Substitutions in a nanobody against a SPRY domain-containing protein

The target is a SPRY domain-containing protein from Guillardia theta: MGNNAGKTVKSAVGKAQTVVEGGIHGLSACMSKDTGDISDIKKETPVTIGFHGPDIHFDDLRVSGSGVALASESISQDKAYFEVKIAKAEGRWGVGVCKQSVHSSDELNVEGEGWCLSSVQLEYGEGDVIGVTYDQSIFPTALRFYHNGEVLEELTITSIRGEVFPAVHVTDGAVVDCEFDGENGFAYPPPAGFTGVVSMRSVM

The starting nanobody, numbered sequentially along its chain, is: QVQLVESGGGLVQAEGSLRLSCLVSGDIGSLYILGWYRQAPGKQREFVARIFSRGKTYYADSVRGRFTISKDNSKKTLYLQMGSLQPEDTAVYYCRLESERVYWGQGTQVTVSS

Here is the predicted structure of the unmutated complex.
């Protein structure tokens, strides 16, 4: 009688479902003005874990192990918000943004390539939520951090340049839960004008 | 050159108490996290308690209510008061400091006999 209840689904990559792109013609032409085109543009592609160091482990959006993990999408929108919940607080962690190359580093704080709030900068406990806004609609571009919905204005980082990805680092037993696009719900409302990280797909 | 030196371990009967100390030498700045970790034979090292530079504390569930972490800034010493000790608390206890990097002490053995 056993059946498959309880089978482990390794790492949630496996939603190898039938992603069926419906009618091709009307959608692929271009995404010009008709933003009312419905789900054919597919806002349902989730932002997941992308590039990461070899000692990172993850299950869906829960990240553990040692090293750096990037979201699967860079931030292309003017005002992006994402959250990271501290699931296990034993180790060191960092939350922020970085260039793609940082995925091979031990921590996010690579000069000129990664920018973060690190665990030593904050009195935190398990279950606490770090919110992040990246605002490239202003000059200079601003990366701001929130602790349980309250802005940590003194920790704002500017002078970020180039393409960046939402990213975390963990080590020494830290575990974090990421929420990049808001599909599973943010714990706190994004600040006015900000939305979750969007998945940008090529148009045909 | 930051150094951490633990002391106060030893053999104690179940339900007994011990106080561990960790002397911190060197300049560690004003923003840091001090903590205690332990490693039992055949197990991975695990978190016990931590105290932030401004005083907030956190405990592993297995020790909450029995252990108390504290520090004395003037003596540059971190403490772990361990009460209601049980055989499963037997381990090498390590002091840890996170500042600009992570530092570990050499460990002190705690053995709780039944």
């Amino acid at each position: 009688m056993g059946n498959n209840a309880g089978k482990t689904v390794k790492s949630a990559v496996g939603k190898a479902q039938t992603v069926v792109e419906g009618g091709i013609h009307g959608l692929s032409a271009c995404m010009s003005k008709d933003t009312g085109d419905i789900s054919d543009i597919k806002k349902e592609t989730p932002v997941t874990i992308g590039f990461h160091g070899p000692d990172i482990h993850f299950d869906d959006l829960r990240v553990s192990g040692s090293g750096v993990a990037l979201a699967s999408e860079s931030i292309s929108q003017d005002k992006a918000y994402f959250e990271v919940k501290i699931a296990k607080a034993e180790g060191r962690w960092g939350v922020g943004v970085c260039k793609q190359s940082v995925h091979s580093s031990d921590e996010l704080n690579v000069e000129g390539e990664g920018w973060c709030l690190s665990s030593v900068q904050l009195e935190y406990g398990e279950g606490d939520v770090i919110g992040v806004t990246y605002d490239q609609s202003i000059f200079p571009t601003a990366l701001r951090f929130y602790h349980n919905g309250e802005v940590l204005e003194e920790l704002t980082i500017t002078s970020i340049r180039g393409e960046v990805f939402p990213a975390v680092h963990v080590t020494d037993g830290a575990v974090v839960d990421c929420e990049f696009d808001g599909e599973n719900g943010f714990a706190y409302p994004p600040p006015a004008g900000f939305t979750g990280v969007v998945s940008m797909r090529s148009v045909m | 050159q930051v150094q951490l030196v633990e002391s106060g371990g030893g053999l104690v009967q179940a339900e007994g108490s011990l106080r561990l100390s960790c002397l911190v030498s060197g300049d560690i700045g004003s923003l840091y996290i001090l903590g205690w970790y332990r490693q039992a034979p055949g197990k991975q090292r695990e978190f016990v308690a931590r105290i932030f530079s401004r005083g907030k504390t956190y405990y592993a569930d297995s020790v909450r209510g029995r252990f108390t972490i504290s520090k004395d800034n003037s003596k540059k010493t971190l403490y772990l008061q361990m009460g209601s000790l049980q055989p499963e608390d037997t381990a090498v206890y390590y002091c840890r400091l996170e500042s600009e990097r992570v530092y570990w002490g050499q460990g002190t053995q705690v053995t709780v006999s039944s």

All structures and outcomes here are computed predictions, and none has been measured in an experiment.

Q: Characterise the predicted binding outcome of changing the nanobody's Arg50 to Leu.

A: Greatly impaired binding is predicted relative to the parent sequence, the best design so far. Arg50, in CDR2, hydrogen bonds to the backbone of Ala89 in a target loop. Leucine cannot make that bond and may offer nothing in its place, but the design has no reliable pose in which to check. The parent sequence stays.

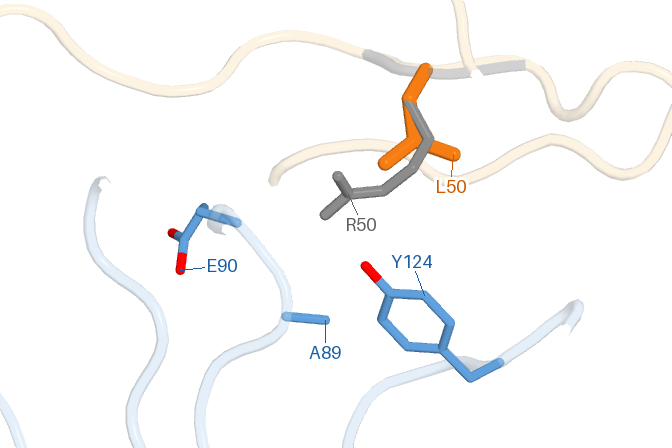
Arg50 to Leu is laid onto the parent's pose near target Ala89, Glu90 and Tyr124, with the old side chain gray, the new one orange and target residues blue. Here and below, any dashes link polar atoms that lie close in one sampled model; only those that persist from model to model count as bonds in the text.

Q: If we change Arg50 to Ile, do we lose predicted affinity?

A: Yes, it falls sharply, and the substitution is dropped. Isoleucine also gives up the bond to target Ala89, and the complex is again uncertain. A branched aliphatic side chain seems a poor replacement here.

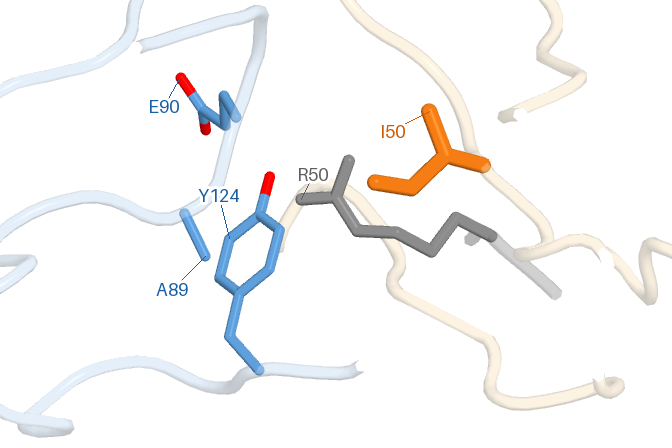
Arg50 to Ile is shown with target Ala89, Glu90 and Tyr124.

Q: Is the Tyr32 to Leu design predicted to be better, worse or tied?

A: Worse, so the parent sequence stands. Tyr32, in the nanobody's CDR1, only grazes Val120 in a target helix, and the leucine design cannot be placed with confidence. So faint a contact explains little, though the aromatic ring may help support the CDR1 loop.

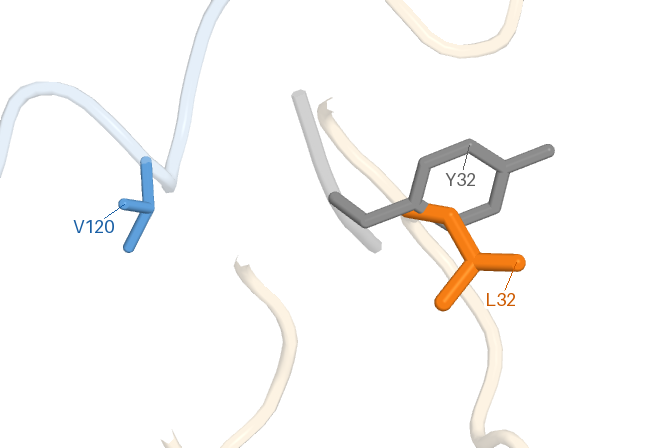
Tyr32 to Leu is shown beside target Val120.

Q: What is the expected binding outcome of Phe52 to Asn?

A: Severely impaired binding is expected, and Phe52 is kept. This CDR2 ring rests against the target loop formed by Leu122, Glu123 and Tyr124. Small, polar asparagine probably cannot cover the same surface, and no dependable pose emerges with it.

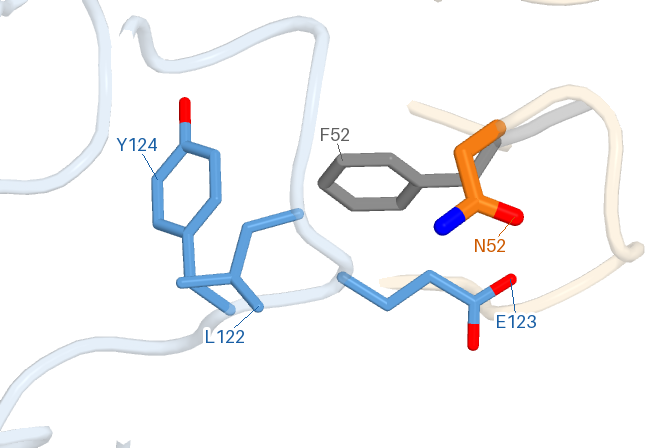
Phe52 to Asn is laid onto the parent's pose by target Leu122, Glu123 and Tyr124.

Q: If we change Glu98 to Gln, does modelled affinity drop?

A: Yes, it drops, and the parent sequence is retained. Glu98, in CDR3, forms a salt bridge with Arg92 on a target strand, hydrogen bonds to Ser119, and packs against Arg92 and Val120. The glutamine design has no trustworthy pose. Because glutamine keeps nearly the same shape but lacks the charge, the salt bridge is the likely loss.

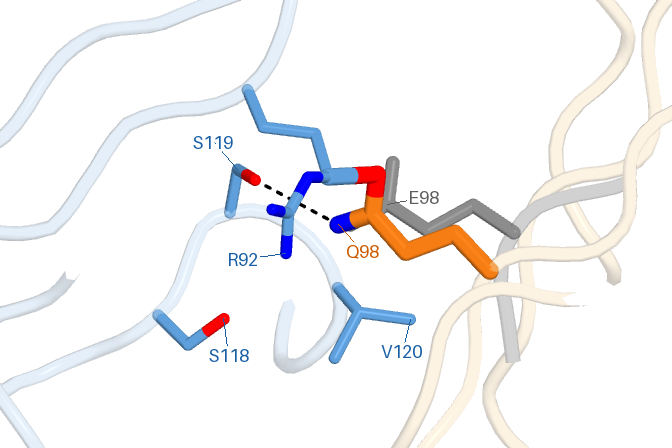
Glu98 to Gln is shown among target Arg92, Ser118, Ser119 and Val120.

Q: Tag the prediction for Arg54 to Trp as better, worse or a tie.

A: Much worse, and it is set aside. The nanobody's Arg54, in CDR2, just brushes target Glu123, while the tryptophan design finds no convincing placement. Losing a positive charge near that acidic residue may matter, but the slight contact does not account for so large an effect.

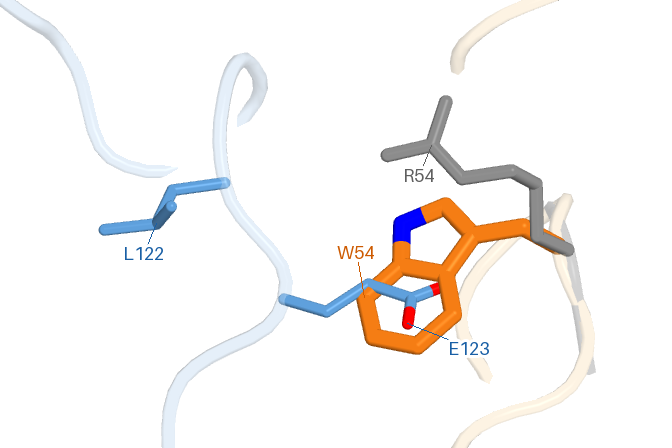
Arg54 to Trp is laid onto the parent's pose near target Leu122 and Glu123.

Q: Characterise the computed binding outcome of Arg54 to Leu.

A: Impaired binding is computed, so Arg54 remains. The light contact with target Glu123 gives way to an uncertain complex. Leucine is smaller than tryptophan, which suggests that bulk is not the whole problem. Both replace a charged side chain with a hydrophobic one.

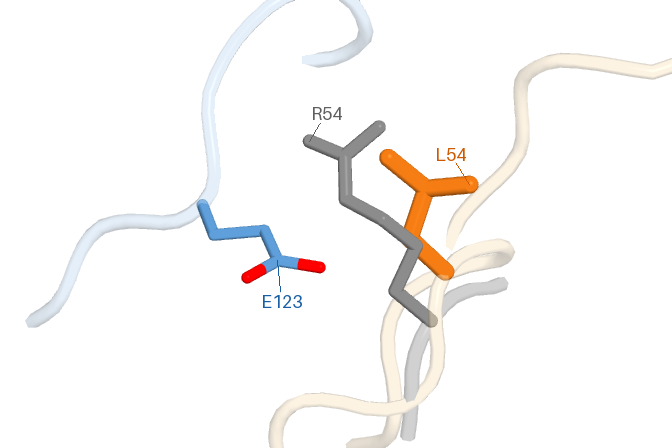
Arg54 to Leu is shown beside target Glu123.

Q: Does changing Glu98 to Trp cost us predicted affinity?

A: Yes, a great deal, and Glu98 stays. Tryptophan cannot form the salt bridge with target Arg92, and its large ring may crowd the space by Ser119 and Val120. That could explain why it fares worse than glutamine, although its pose is too uncertain to show a clash.

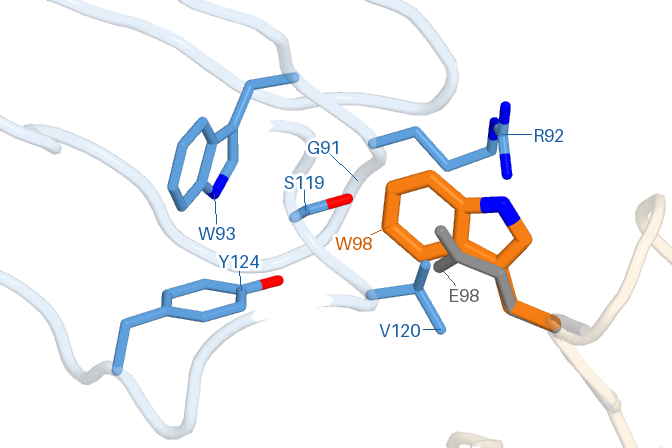
Glu98 to Trp is laid onto the parent's pose among target residues including Arg92, Ser119, Val120 and Tyr124.

Q: Is the Leu31 to Ile design modelled as better, worse or tied?

A: Worse, leaving the parent sequence unchanged. Leu31, in CDR1, lightly touches target Val120, and the isoleucine design has no secure pose. The contacts do not explain this. Both residues are hydrophobic and equal in size, so isoleucine's branch next to the backbone may be what disturbs the loop.

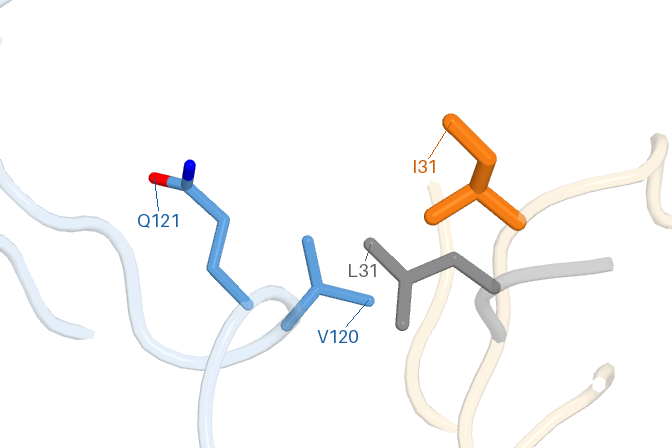
Leu31 to Ile is shown with target Val120 and Gln121.

Q: What binding outcome is predicted for Arg50 to Tyr?

A: Impaired binding is predicted, and the substitution is not kept. Arginine's bond to the backbone of target Ala89 is given up, and no reliable pose takes shape. The setback is milder than with leucine or isoleucine, perhaps because a flat ring suits this site better than a branched chain.

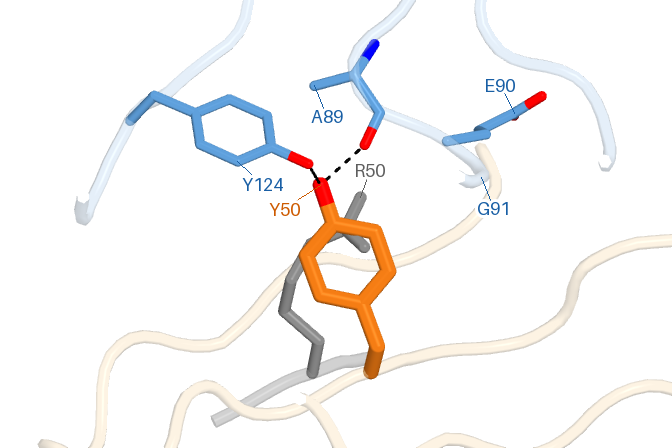
Arg50 to Tyr is shown with target Ala89, Glu90, Gly91 and Tyr124.

Q: If we change Tyr32 to Trp, do we lose predicted affinity?

A: No, we gain it, and this design becomes the parent sequence. Tryptophan only skims target Val120, as tyrosine did, so its own contact does not explain the gain. Given the result with leucine, a large aromatic side chain may help shape CDR1. Consistent with that, the neighbouring Leu31 now packs against Val120.

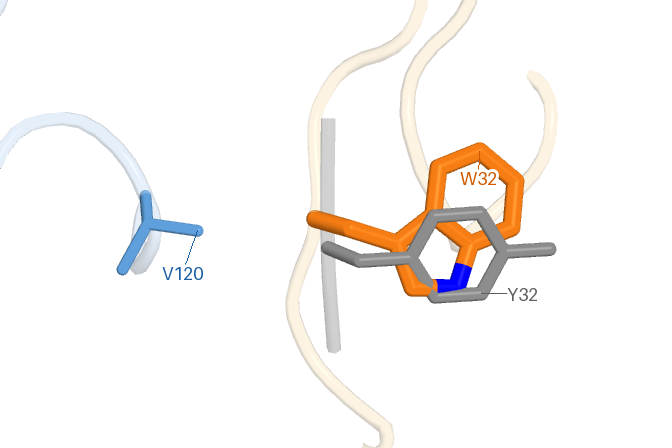
Tyr32 to Trp is shown beside target Val120.

Q: Tag the prediction for Leu31 to Asn as better, worse or a tie.

A: Worse than the Trp32 parent sequence, which stands. Leucine packs against target Val120, whereas asparagine scarcely reaches it. A polar amide is a poor partner for valine's methyl groups. Since isoleucine also lost ground, this position probably depends on leucine's shape as well as its hydrophobicity.

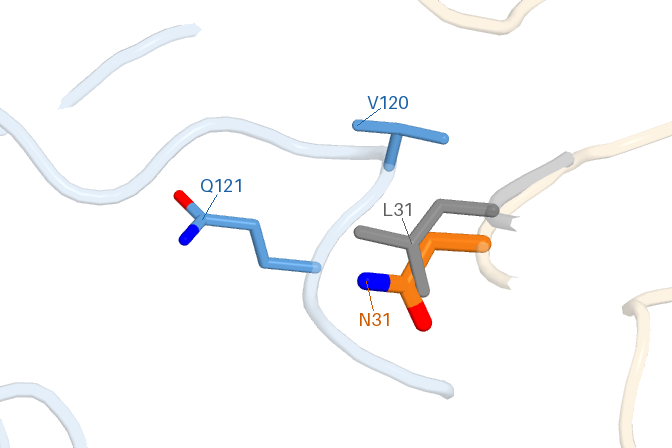
Leu31 to Asn is shown with target Val120 and Gln121.

Q: Characterise the expected binding outcome of Tyr58 to Lys.

A: Greatly impaired binding is expected, so Tyr58 is retained. In the parent sequence, this CDR2 ring lies against target Tyr124 and Gly125. Glycine has no side chain, which lets a flat ring approach the backbone closely. Flexible, charged lysine probably cannot supply that surface, and its design is not placed with confidence.

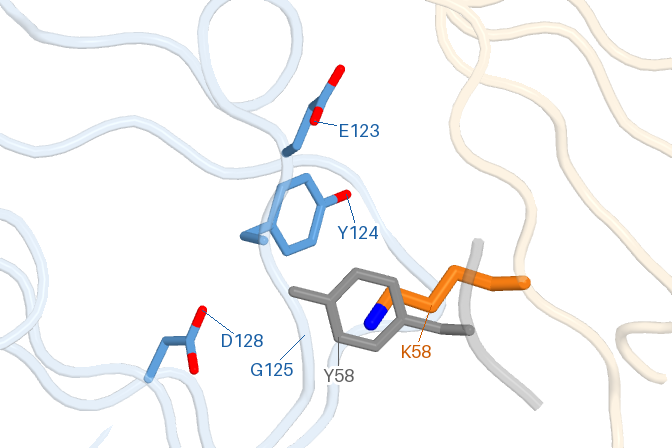
Tyr58 to Lys is shown with target Glu123, Tyr124, Gly125 and Asp128.

Q: If we change Ile33 to Pro, does computed affinity fall?

A: Yes, it falls steeply, and the substitution is discarded. Ile33, in CDR1, packs against target Tyr124 in the parent sequence, while the proline design lacks a dependable pose. Proline has less reach, restricts the backbone and removes its amide hydrogen, so both the packing and the local fold may suffer.

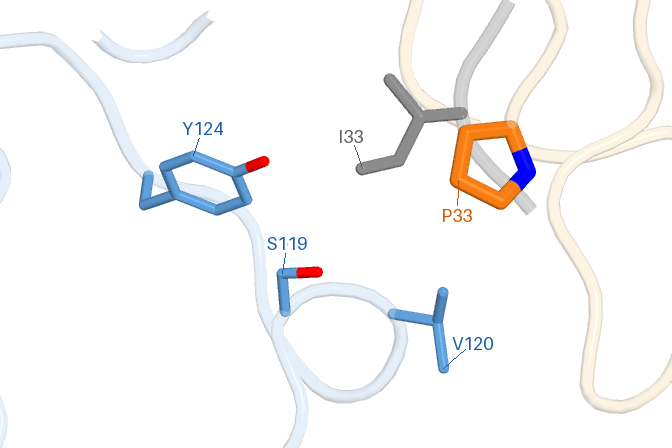
Ile33 to Pro is shown with target Ser119, Val120 and Tyr124.

Q: Is the Arg50 to Thr design predicted to be better, worse or tied?

A: Worse, and the parent sequence holds. Where arginine bonded to the backbone of target Ala89, threonine makes no consistent contact with the target, and the nanobody shifts its pose. The side chain is probably too short to bridge the gap.

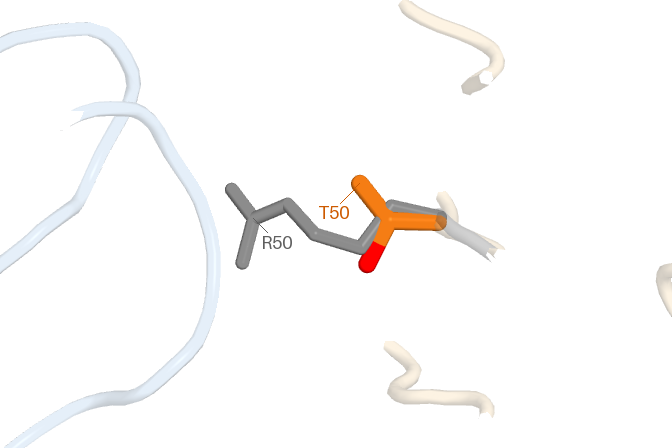
Arg50 to Thr is shown with the parent nanobody laid onto the new pose, with no target residue near enough to draw.

Q: What is the modelled binding outcome of Ile33 to Arg?

A: Severely impaired binding is modelled, and Ile33 stays. Its packing against target Tyr124 gives way to a complex with no credible pose. Arginine likely brings too much length and charge to a hydrophobic spot. Together with proline, it suggests that isoleucine fits this site closely.

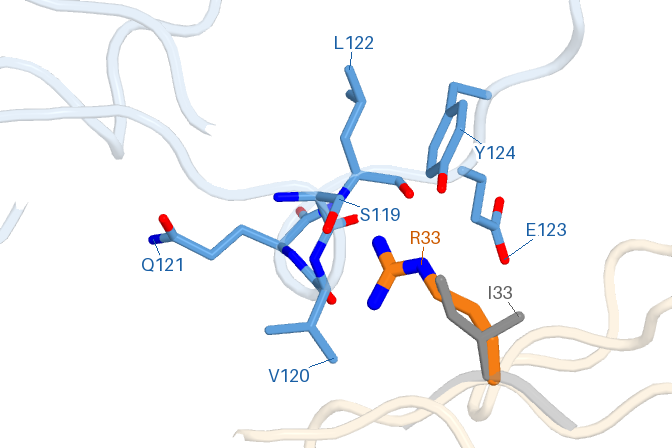
Ile33 to Arg is laid onto the parent's pose beside the target stretch from Ser119 to Tyr124.

Q: If we change Arg50 to Phe, do we lose predicted affinity?

A: No, we gain a great deal, and Phe50 joins Trp32 in the new parent sequence. Phenylalanine gives up the bond to target Ala89 and packs against target Tyr124. Its neighbours adjust as well. The nanobody's Tyr58 leaves Tyr124 and Gly125 to rest on Ala89, while its Tyr37 and Lys56 gain hydrogen bonds to the backbones of target Gly91 and Tyr124, respectively.

Arginine's bond is therefore dispensable, and a nonpolar ring seems to fit against Tyr124 in a way that leucine, isoleucine and threonine do not. Tyrosine's extra hydroxyl may be hard to accommodate, but it was tried before Trp32 was present, as were leucine and isoleucine, so those comparisons are imperfect.

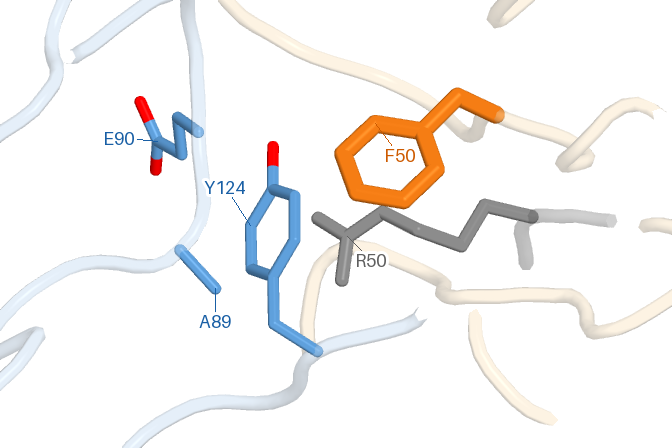
Arg50 to Phe is shown with target Ala89, Glu90 and Tyr124.

Q: Tag the prediction for Arg54 to Ile as better, worse or a tie.

A: Far worse, so the parent sequence is kept. Arg54 still makes only glancing contact with target Glu123, and the isoleucine design has no reliable pose. Every hydrophobic replacement tried here is unfavorable. Attraction to the acidic target loop, or a need for a polar residue at this point in CDR2, could be the reason, but the contacts do not settle it.

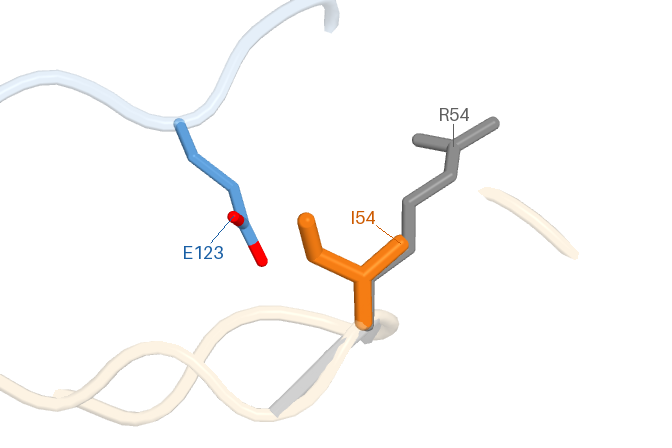
Arg54 to Ile is laid onto the parent's pose beside target Glu123.

The best design overall carries Tyr32 to Trp and Arg50 to Phe. It is predicted to bind far better than the starting nanobody, with moderate confidence in the modelled interface. Its sequence is: QVQLVESGGGLVQAEGSLRLSCLVSGDIGSLWILGWYRQAPGKQREFVAFIFSRGKTYYADSVRGRFTISKDNSKKTLYLQMGSLQPEDTAVYYCRLESERVYWGQGTQVTVSS

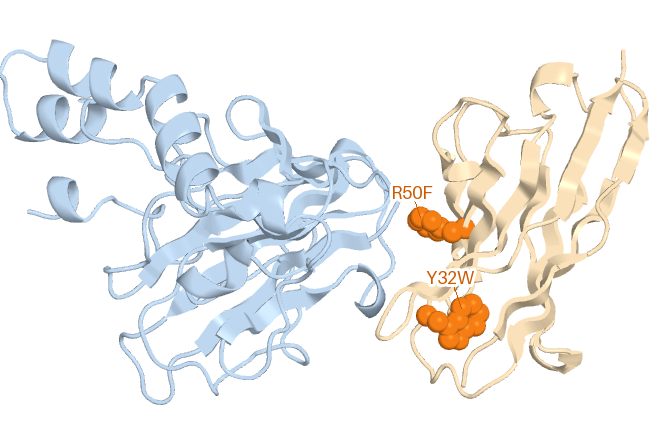
The whole final complex is shown with the target pale blue, the nanobody pale orange, and the substituted Trp32 and Phe50 side chains as orange spheres.

For this target, the predictions favor hydrophobic packing around its Tyr124 and Val120. The nanobody's Phe50 and Phe52 bring aromatic rings to Tyr124, and its Ile33 contacts both target residues. In CDR1, leucine is preferred at position 31 and tryptophan at position 32, the latter perhaps acting indirectly. Tyrosine is favored over lysine at position 58, where it ends up against target Ala89 and Glu126 and hydrogen bonds to Glu126.

The predictions also favor complementary charges: an acidic Glu98 on the nanobody for target Arg92 and Ser119, and Arg54 near target Glu123. Other modelled contacts come from positions that were never varied, so their importance is untested. The nanobody's Arg96 forms a salt bridge with target Asp172, its Ser99 and Glu100 backbones bond to target Arg92, its Phe47 rests on target Glu90, and its Tyr37 and Lys56 bond to the target backbone.

The substitutions the predictions disfavor are branched side chains or tyrosine at position 50, neutral residues at 98 and hydrophobic ones at 54. They also argue against proline or arginine at 33, isoleucine or asparagine at 31, and removing the aromatic ring at 32, 52 or 58.